# Swapping loop residues in an antibody Fv against a DUF5133 domain-containing protein

The starting design was an antibody Fv that had no reliably modelled position on its target, a DUF5133 domain-containing protein. All structures and outcomes here came from computational predictions assessed at the interface, and none was measured.

Target sequence: MIIPAEKELRSVLARFAQARIEHDVCPTGLTSRTLEDTTYTLCVMTGARTAEEALRTADALLEQYADRTSVSREDEALAA

Starting design: VH: EVQLVESGGGLVQPGGSLKLSCAASGFTLSSSWINWVRQAPGKGLEWVARINTKSNGYDTYYADSVKDRFTISRDDSKNTAYLQMNNLKTEDTAVYYCARADFRDPKGFDYWGQGTLVTVSS VL: QTVVTQEPSLTVSPGGTVTLTCGSSTGAITNNNFVNWVQQKPGQAPRGLIGSMDKRISGTPARFSGSLLGGKAALTLSGVQPEDEAEYYCLLETYTSNVFGGGTKLTVL

Co-folded model of the target and the binder:
């Protein structure tokens, strides 16, 4: 499985979040389509079939990006 | 009555350029990802390019075989997508189809145009 | 580079059942992969049959079904009709690219 780049994932998440807020505030045909579009994009990027699964996967990926950075720095400190 | 109609194909010499159009009717193009797919004579289907919607930043993606030579674009106000093809090679000879990627359930490539023939020959 | 592999040709009798498969060079296909199936009859434009692994596109006959089978995507035709003689392509959709398989020529004899 190819892990998405952190920058790309954060961009898609931001677009999804904005679409969700706009639809919650003003549920119209246009805001519904925007939400469906950004949901589909997030699903394809994370390999998920639902928005809920996609968000859980995205959260796990964001933790992995941060955790791998922290582990690498701890390993370097210990080696030193 | 969803339709996609490709146009702009023809005969061109190697190194030349063509611009293909994909006109949509029966739906609003702005709600769809649009793909170009080509088929060389006697060969299978080859994906060429995709352009996303405005809500996904109009992001574009290309097959390695056409990267830096082809540019996909869209004009949502004209309900039309385009494929600008530069520095054409004989291996680019194919029928070029545009296809809609519907992201409503069921998701998939639900509508295809009839294709337009591009011939790159001396 | 991802390569998508399909059987080059298959033969089935009218009324029979046949399963076409679609494998990926990058690993086993799972329910988290987006696979599409496309039909093309001679001299015609392609026609979408299945999206999102197993969802029939409007107008796809019920005898076509998509599934996951042993790490490959599968298209099963049950009760094959003579008009099903065609080439069938699988398409693996990713965020950055779409990759077609080489196609399976289905012959109905």
């Amino acid at each position: 499985m190819i892990i998405p780049a952190e920058k790309e994932l954060r961009s898609v998440l931001a677009r999804f979040a904005q679409a969700r807020i706009e639809h919650d505030v003003c549920p119209t045909g246009l805001t519904s389509r925007t939400l469906e579009d950004t949901t589909y994009t997030l699903c394809v990027m994370t390999g998920a079939r639902t928005a809920e699964e996609a968000l859980r996967t995205a959260d796990a990926l964001l933790e992995q990006y941060a955790d791998r950075t922290s582990v690498s720095r701890e390993d370097e400190a210990l080696a030193a | 009555e969803v339709q996609l109609v490709e146009s702009g194909g023809g005969l061109v010499q190697p190194g030349g350029s063509l611009k293909l159009s994909c006109a949509a009717s029966g739906f609003t193009l702005s709600s769809s990802w649009i793909n170009w797919v080509r088929q060389a004579p006697g060969k299978g289907l080859e994906w060429v390019a995709r352009i996303n919607t405005k809500s996904n930043g109009y992001d574009t993606y290309y097959a390695d075989s056409v990267k830096d030579r082809f540019t996909i674009s869209r004009d949502d106000s004209k309900n039309t997508a385009y494929l600008q093809m530069n520095n054409l090679k004989t291996e680019d000879t194919a029928v070029y189809y545009c296809a809609r990627a519907d992201f409503r359930d069921p998701k998939g490539f639900d509508y295809w145009g009839q294709g337009t023939l591009v011939t790159v020959s001396s | 580079q991802t390569v998508v592999t399909q059987e080059p040709s298959l033969t089935v009798s009218p009324g029979g059942t046949v399963t076409l498969t679609c494998g990926s060079s990058t690993g086993a296909i799972t329910n988290n992969n987006f696979v599409n199936w496309v039909q093309q009859k001679p001299g015609q434009a392609p026609r979408g049959l299945i999206g999102s692994m197993d969802k029939r596109i409007s107008g796809t006959p019920a005898r076509f079904s998509g599934s996951l089978l042993g790490g490959k995507a599968a298209l099963t035709l049950s009760g094959v009709q003579p008009e099903d003689e065609a080439e069938y392509y699988c398409l693996l959709e990713t965020y950055t690219s779409n990759v077609f398989g080489g196609g399976t020529k289905l012959t109905v004899l």

Numbering runs sequentially along each chain, without an antibody scheme. Binder residues are marked heavy or light.

## Heavy K107→Y

This swap replaced a CDR-H3 lysine, whose contacts were unknown, with an uncharged aromatic. The complex was predicted to be about as stable as before. Its placement stayed uncertain, and the starting design remained the current lead.

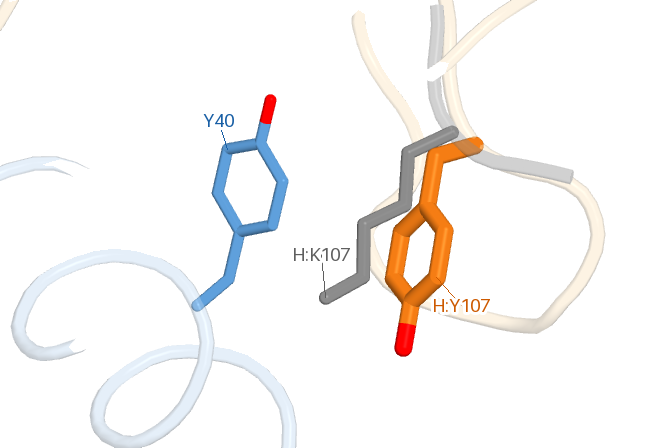
Heavy K107→Y is shown with target Y40, with the old side chain gray, the new one orange and target residues blue. These views use one predicted model apiece and draw its polar contacts as dashes; the description keeps to bonds found in a majority of the models.

## Heavy T53→S + heavy K107→Y

The same tyrosine was paired with the loss of a methyl group in CDR-H2, where the threonine also had no assignable partner. In the computational screen, binding came out essentially unchanged. No dependable pose emerged, and neither swap was kept.

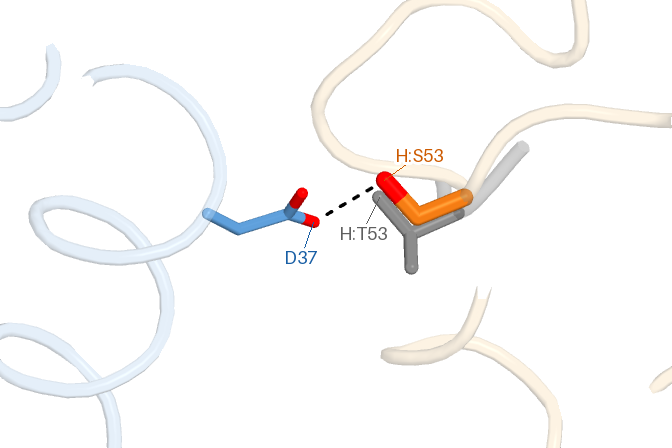
Heavy T53→S is shown with target D37.

## Heavy N56→W + heavy R104→D

This variant put a bulky ring in CDR-H2 and reversed a charge in CDR-H3, both at positions with unknown contacts. It was predicted to lose affinity and was dropped. Without a trustworthy interface, the cause stayed open.

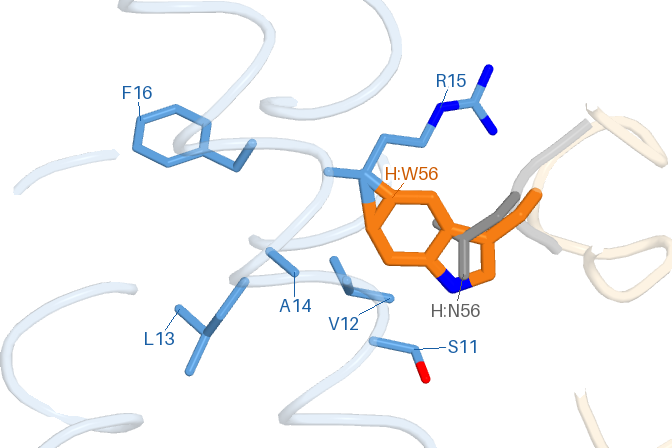
Heavy N56→W is shown with target S11 through F16, with the old binder overlaid on the new pose.

## Heavy N56→D

Here the same CDR-H2 asparagine became a similarly sized acid. Modelled binding was worse than the current lead's, so the asparagine stayed. The charge may have been unwelcome, but the pose was too uncertain to tell.

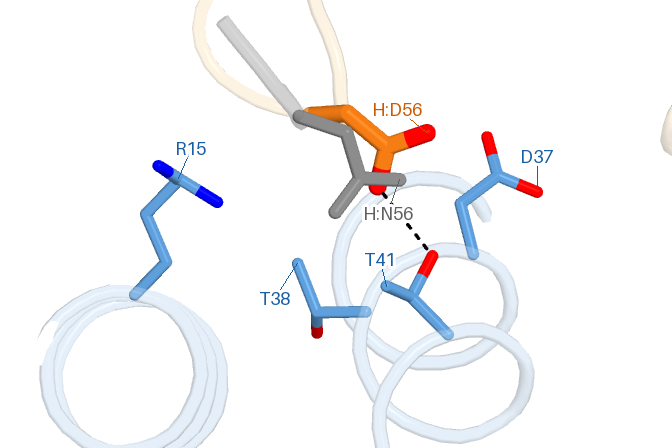
Heavy N56→D is shown with target R15, D37, T38 and T41.

## Heavy F103→K + light E93→L

A CDR-H3 aromatic became positively charged and a CDR-L3 acid became hydrophobic, neither having established contacts. With both swaps, the complex was expected to be less stable. There was no reliable geometry to explain why, and both were discarded.

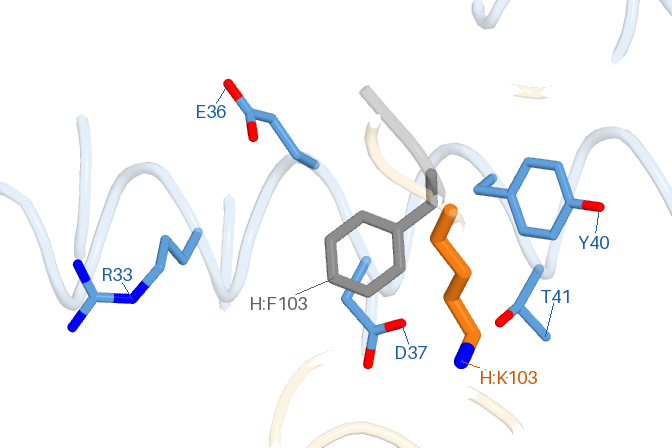
Heavy F103→K is shown with target R33, E36, D37, Y40 and T41.

## Light N33→Y

A small CDR-L1 amide with no known partner gave way to tyrosine. The screen predicted roughly unchanged binding. The Fv still lacked a settled position, and the swap was not kept.

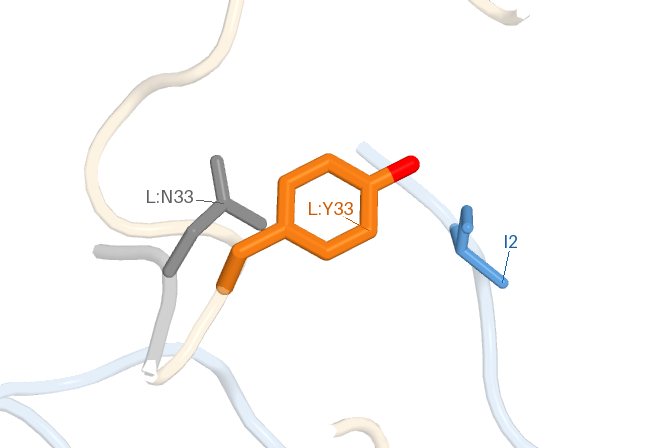
Light N33→Y is shown with target I2.

## Heavy G57→Y + light Y95→W

These swaps added bulk in CDR-H2 and CDR-L3, where contacts were undefined. The variant was predicted to lose affinity and was dropped. Its uncertain placement offered no explanation.

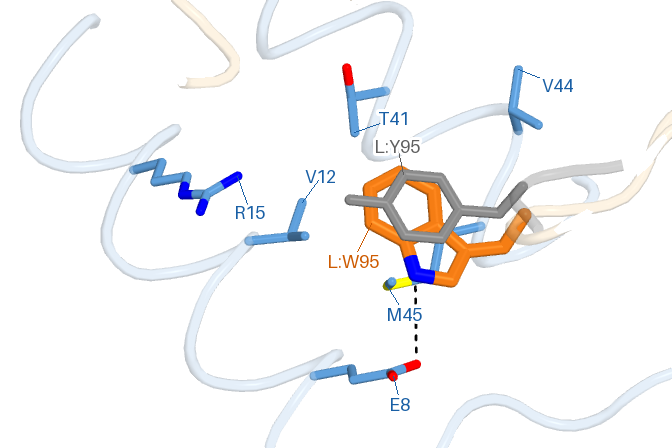
Light Y95→W is shown with target E8, V12, R15, T41, V44 and M45.

## Light N31→Y

Another CDR-L1 asparagine without assignable contacts became tyrosine. Computed binding was about equivalent to the current lead's. The pose remained unresolved, and the asparagine was retained.

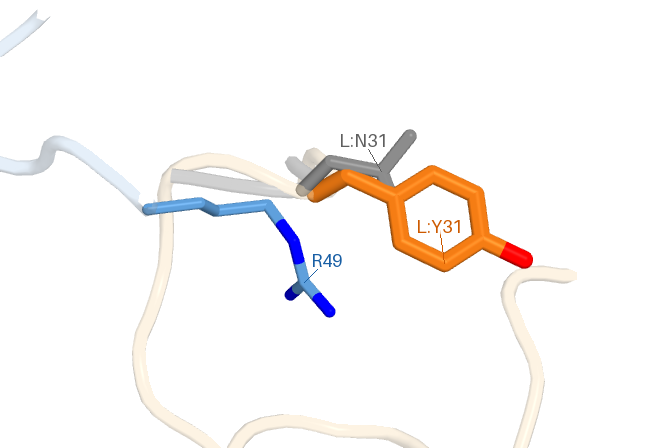
Light N31→Y is shown with target R49.

## Heavy K107→W

The CDR-H3 lysine, its partners still unknown, became tryptophan. The modelled complex was about as stable as before, again without a firm pose. Since tyrosine had behaved similarly, this position seemed fairly tolerant, and lysine stayed.

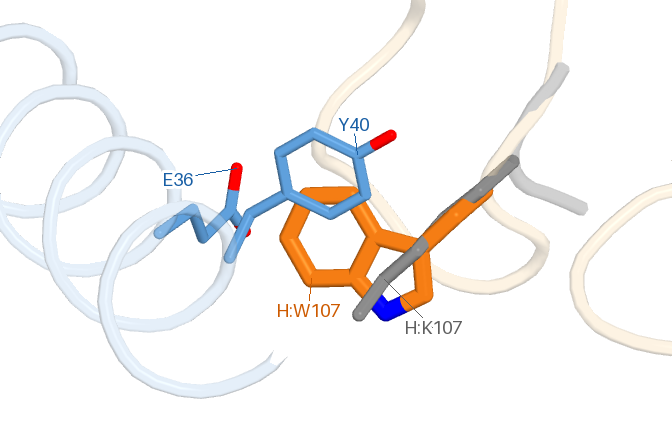
Heavy K107→W is shown with target E36 and Y40.

## Heavy G57→Y

This time the CDR-H2 glycine, with no defined contacts, was replaced alone. The screen predicted weaker binding, and the swap was dropped. Glycine allows backbone turns that other residues resist, which may have mattered, though no dependable pose supported that inference.

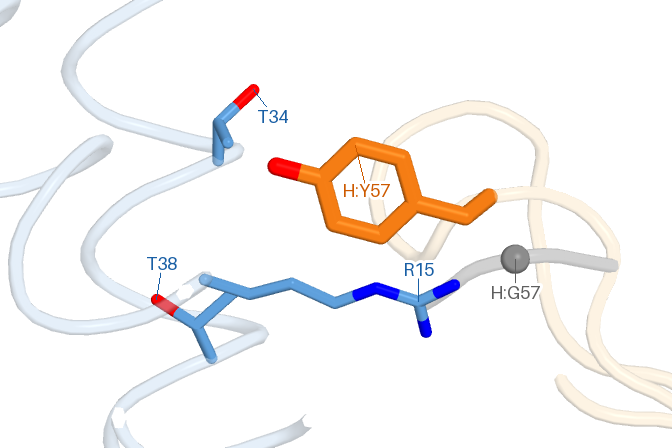
Heavy G57→Y is shown with target R15, T34 and T38.

## Heavy A101→H + heavy R104→S

In CDR-H3, an alanine became a polar ring and a long, positive arginine became a small serine. Neither old residue had assignable contacts. The variant was predicted to gain a great deal of affinity and became the current lead.

The Fv now had an interpretable pose. Heavy H101 rested against target Y40, and heavy S104 hydrogen-bonded to target R33 and E36 on the same helix. Ring packing and relief of repulsion near target R33 were both plausible contributors, but neither swap was tested alone.

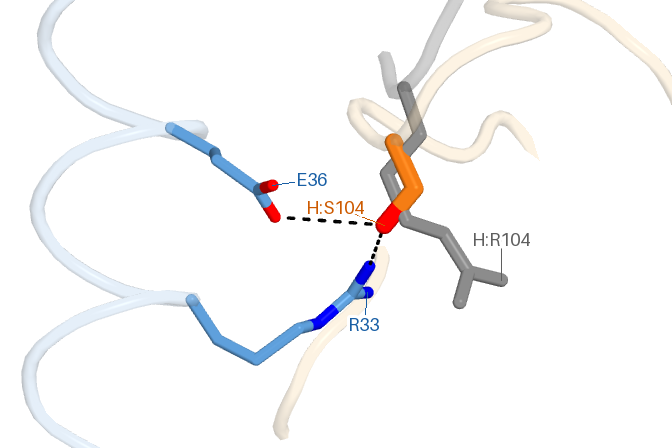
Heavy R104→S is shown with target R33 and E36.

## Heavy S32→Q + light M53→Y

Heavy S32 in CDR-H1 had only grazed target R33, as light M53 in CDR-L2 had target R49. With glutamine and tyrosine in their places, modelled binding fell below the current lead's, and both were discarded.

The glutamine still made little contact, while the tyrosine lay against target R49. Heavy W33 gained a hydrogen bond to target D37 and heavy F103 gained packing with target R33, but light E93 lost its packing against target Y40. That loss may have outweighed the gains, though the contacts did not clearly explain the result.

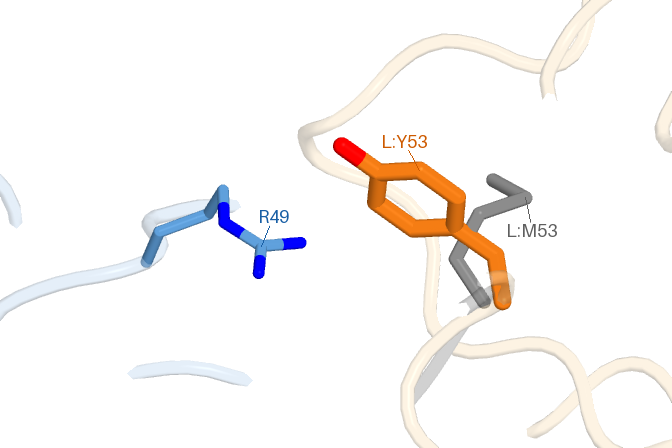
Light M53→Y is shown with target R49.

## Heavy S31→R + heavy G57→D

Heavy S31 in CDR-H1 had a backbone hydrogen bond with target R33, and heavy G57 in CDR-H2 just brushed target R15. With both positions charged, the complex was expected to be less stable, so the current lead stood.

The arginine kept the backbone bond and leaned on target R33, while the aspartate packed against target R15 and formed a salt bridge with it. Light F34 also picked up target A48. However, heavy N56 lost its backbone hydrogen bond to target R15, and light Y95 lost packing with target T41. Replacing the glycine may have disturbed the loop, consistent with the earlier tyrosine variants.

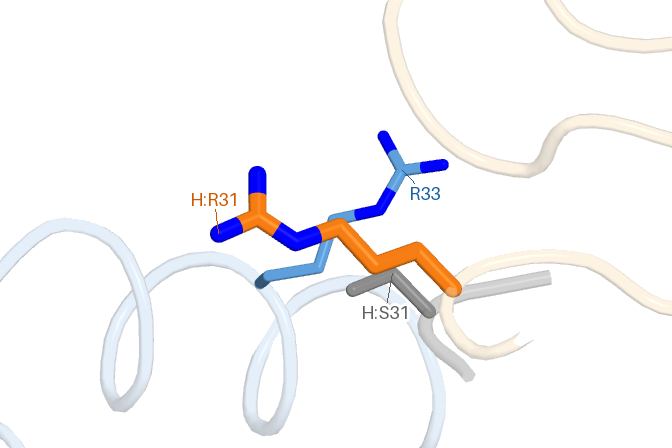
Heavy S31→R is shown with target R33.

## Heavy S104→R + light I29→L

This variant restored arginine where heavy S104 had hydrogen-bonded to target R33 and E36, and changed a CDR-L1 isoleucine with no persistent target contact. The screen predicted weaker binding, and neither swap was kept.

The arginine packed against both target residues but lost the hydrogen bonds and brought its positive charge close to target R33. The leucine made no lasting contact either, so repulsion was the likelier cause, although an indirect light-chain effect remained possible.

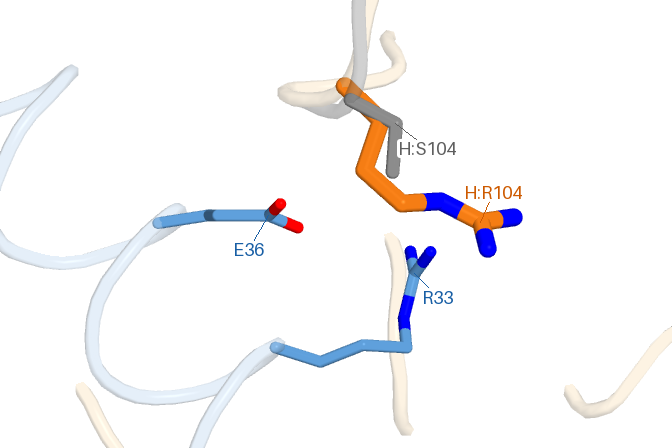
Heavy S104→R is shown with target R33 and E36.

## Heavy S55→A

This swap removed the hydroxyl from a CDR-H2 serine that had hydrogen-bonded to target D37. The variant was predicted to gain affinity and became the current lead.

The alanine only skimmed target R15, T34, D37 and T38, so new contacts did not explain the gain. Perhaps the serine's bond had not repaid the cost of stripping water from its hydroxyl.

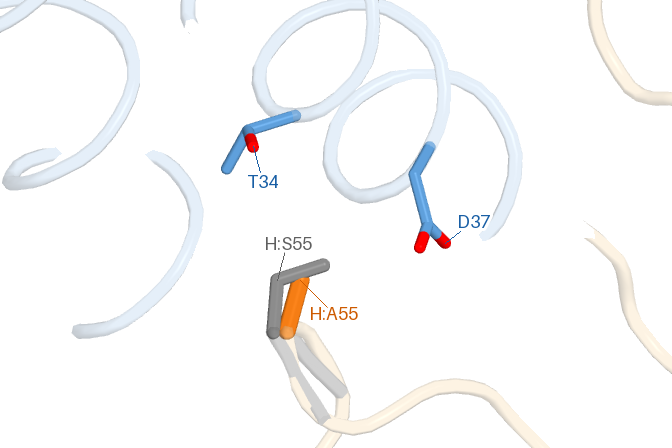
Heavy S55→A is shown with target T34 and D37.

## Heavy S31→Q

Glutamine replaced the CDR-H1 serine that shared a backbone hydrogen bond with target R33. Computed binding roughly matched the current lead's, so serine stayed. The bond survived and the longer side chain lay along target R33, but that packing apparently added little.

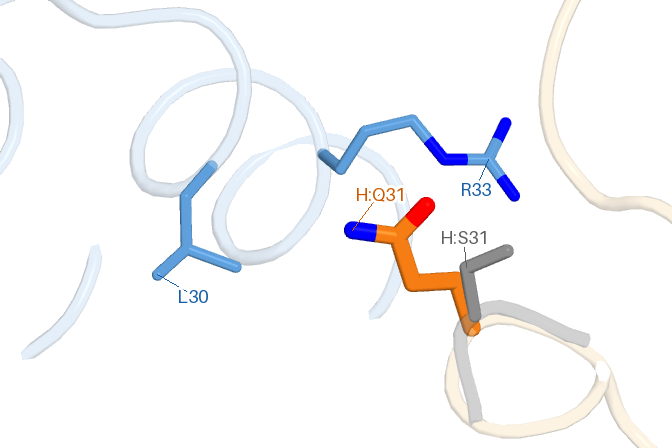
Heavy S31→Q is shown with target L30 and R33.

## Heavy D59→N + heavy S104→H

Heavy D59 in CDR-H2 had formed a salt bridge with target R15, and heavy S104 had hydrogen-bonded to target R33 and E36. With the acid neutralized and the serine enlarged, the complex was predicted to be less stable, and both swaps were dropped.

The asparagine had no consistent target contact. The histidine packed and hydrogen-bonded with target E36 but made no bond to target R33. Backbone hydrogen bonds also vanished between heavy S31 and target R33, and between heavy N56 and target R15. The missing salt bridge, the added bulk or both could have been responsible.

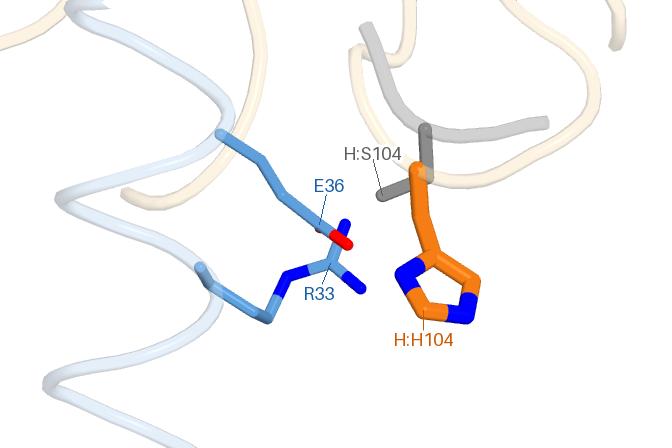
Heavy S104→H is shown with target R33 and E36.

## Heavy P106→W

Tryptophan replaced a CDR-H3 proline that had made no sustained contact with the target. The screen predicted stronger binding, and this variant became the current lead.

The indole packed against target Y40, C43 and R49. Meanwhile, heavy S31 lost its backbone hydrogen bond to target R33, heavy D102 lost its salt bridge to that arginine, and heavy S104 lost its hydrogen bond to target E36. The broad new packing surface was probably worth more than those polar contacts.

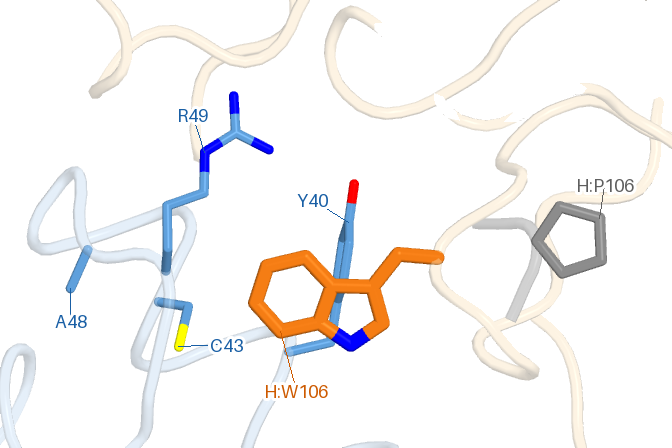
Heavy P106→W is shown with target Y40, C43, A48 and R49, with the old binder overlaid on the new pose.

## The final design and what the predictions favored

The best design carried heavy A101→H + heavy R104→S + heavy S55→A + heavy P106→W. Its predicted binding was far better than the starting design's, with moderate confidence in the interface.

Final design: VH: EVQLVESGGGLVQPGGSLKLSCAASGFTLSSSWINWVRQAPGKGLEWVARINTKANGYDTYYADSVKDRFTISRDDSKNTAYLQMNNLKTEDTAVYYCARHDFSDWKGFDYWGQGTLVTVSS VL: QTVVTQEPSLTVSPGGTVTLTCGSSTGAITNNNFVNWVQQKPGQAPRGLIGSMDKRISGTPARFSGSLLGGKAALTLSGVQPEDEAEYYCLLETYTSNVFGGGTKLTVL

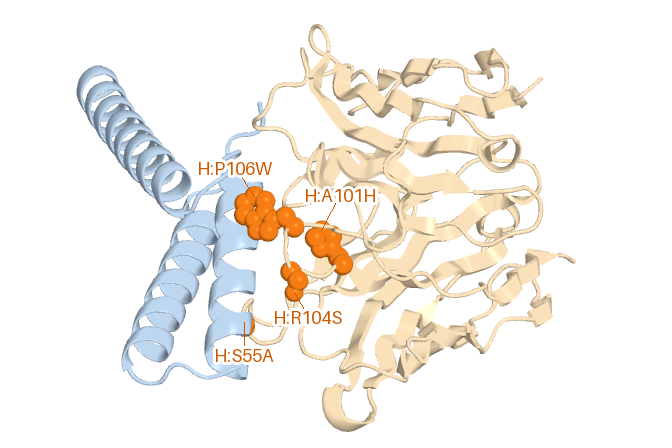
The whole final complex is shown with the target pale blue, the binder pale orange and side chains that differ from the start as orange spheres.

The predictions favored rings around target Y40, supplied by heavy W33, H101, F103 and W106 and light F34. Heavy H101 and light E93 also hydrogen-bonded to that tyrosine. Light F34 extended the packing to target C43 and V44, and light Y95 covered target V12, T41 and M45.

Polar contacts flanked this patch. Heavy T53 and N56 hydrogen-bonded to target D37, the acidic heavy D59 paired with target R15, and light N31, N33 and S52 made backbone hydrogen bonds with target R49.

Elsewhere, the models preferred small residues: alanine at heavy 55, glycine at heavy 57 and, judging only from paired swaps, serine at heavy 104. They argued against an acid at heavy 56 and, less directly, against a positive heavy 104 beside target R33 or a neutral heavy 59. Added bulk was favored at heavy 106, where a large aromatic could reach target Y40, C43 and R49.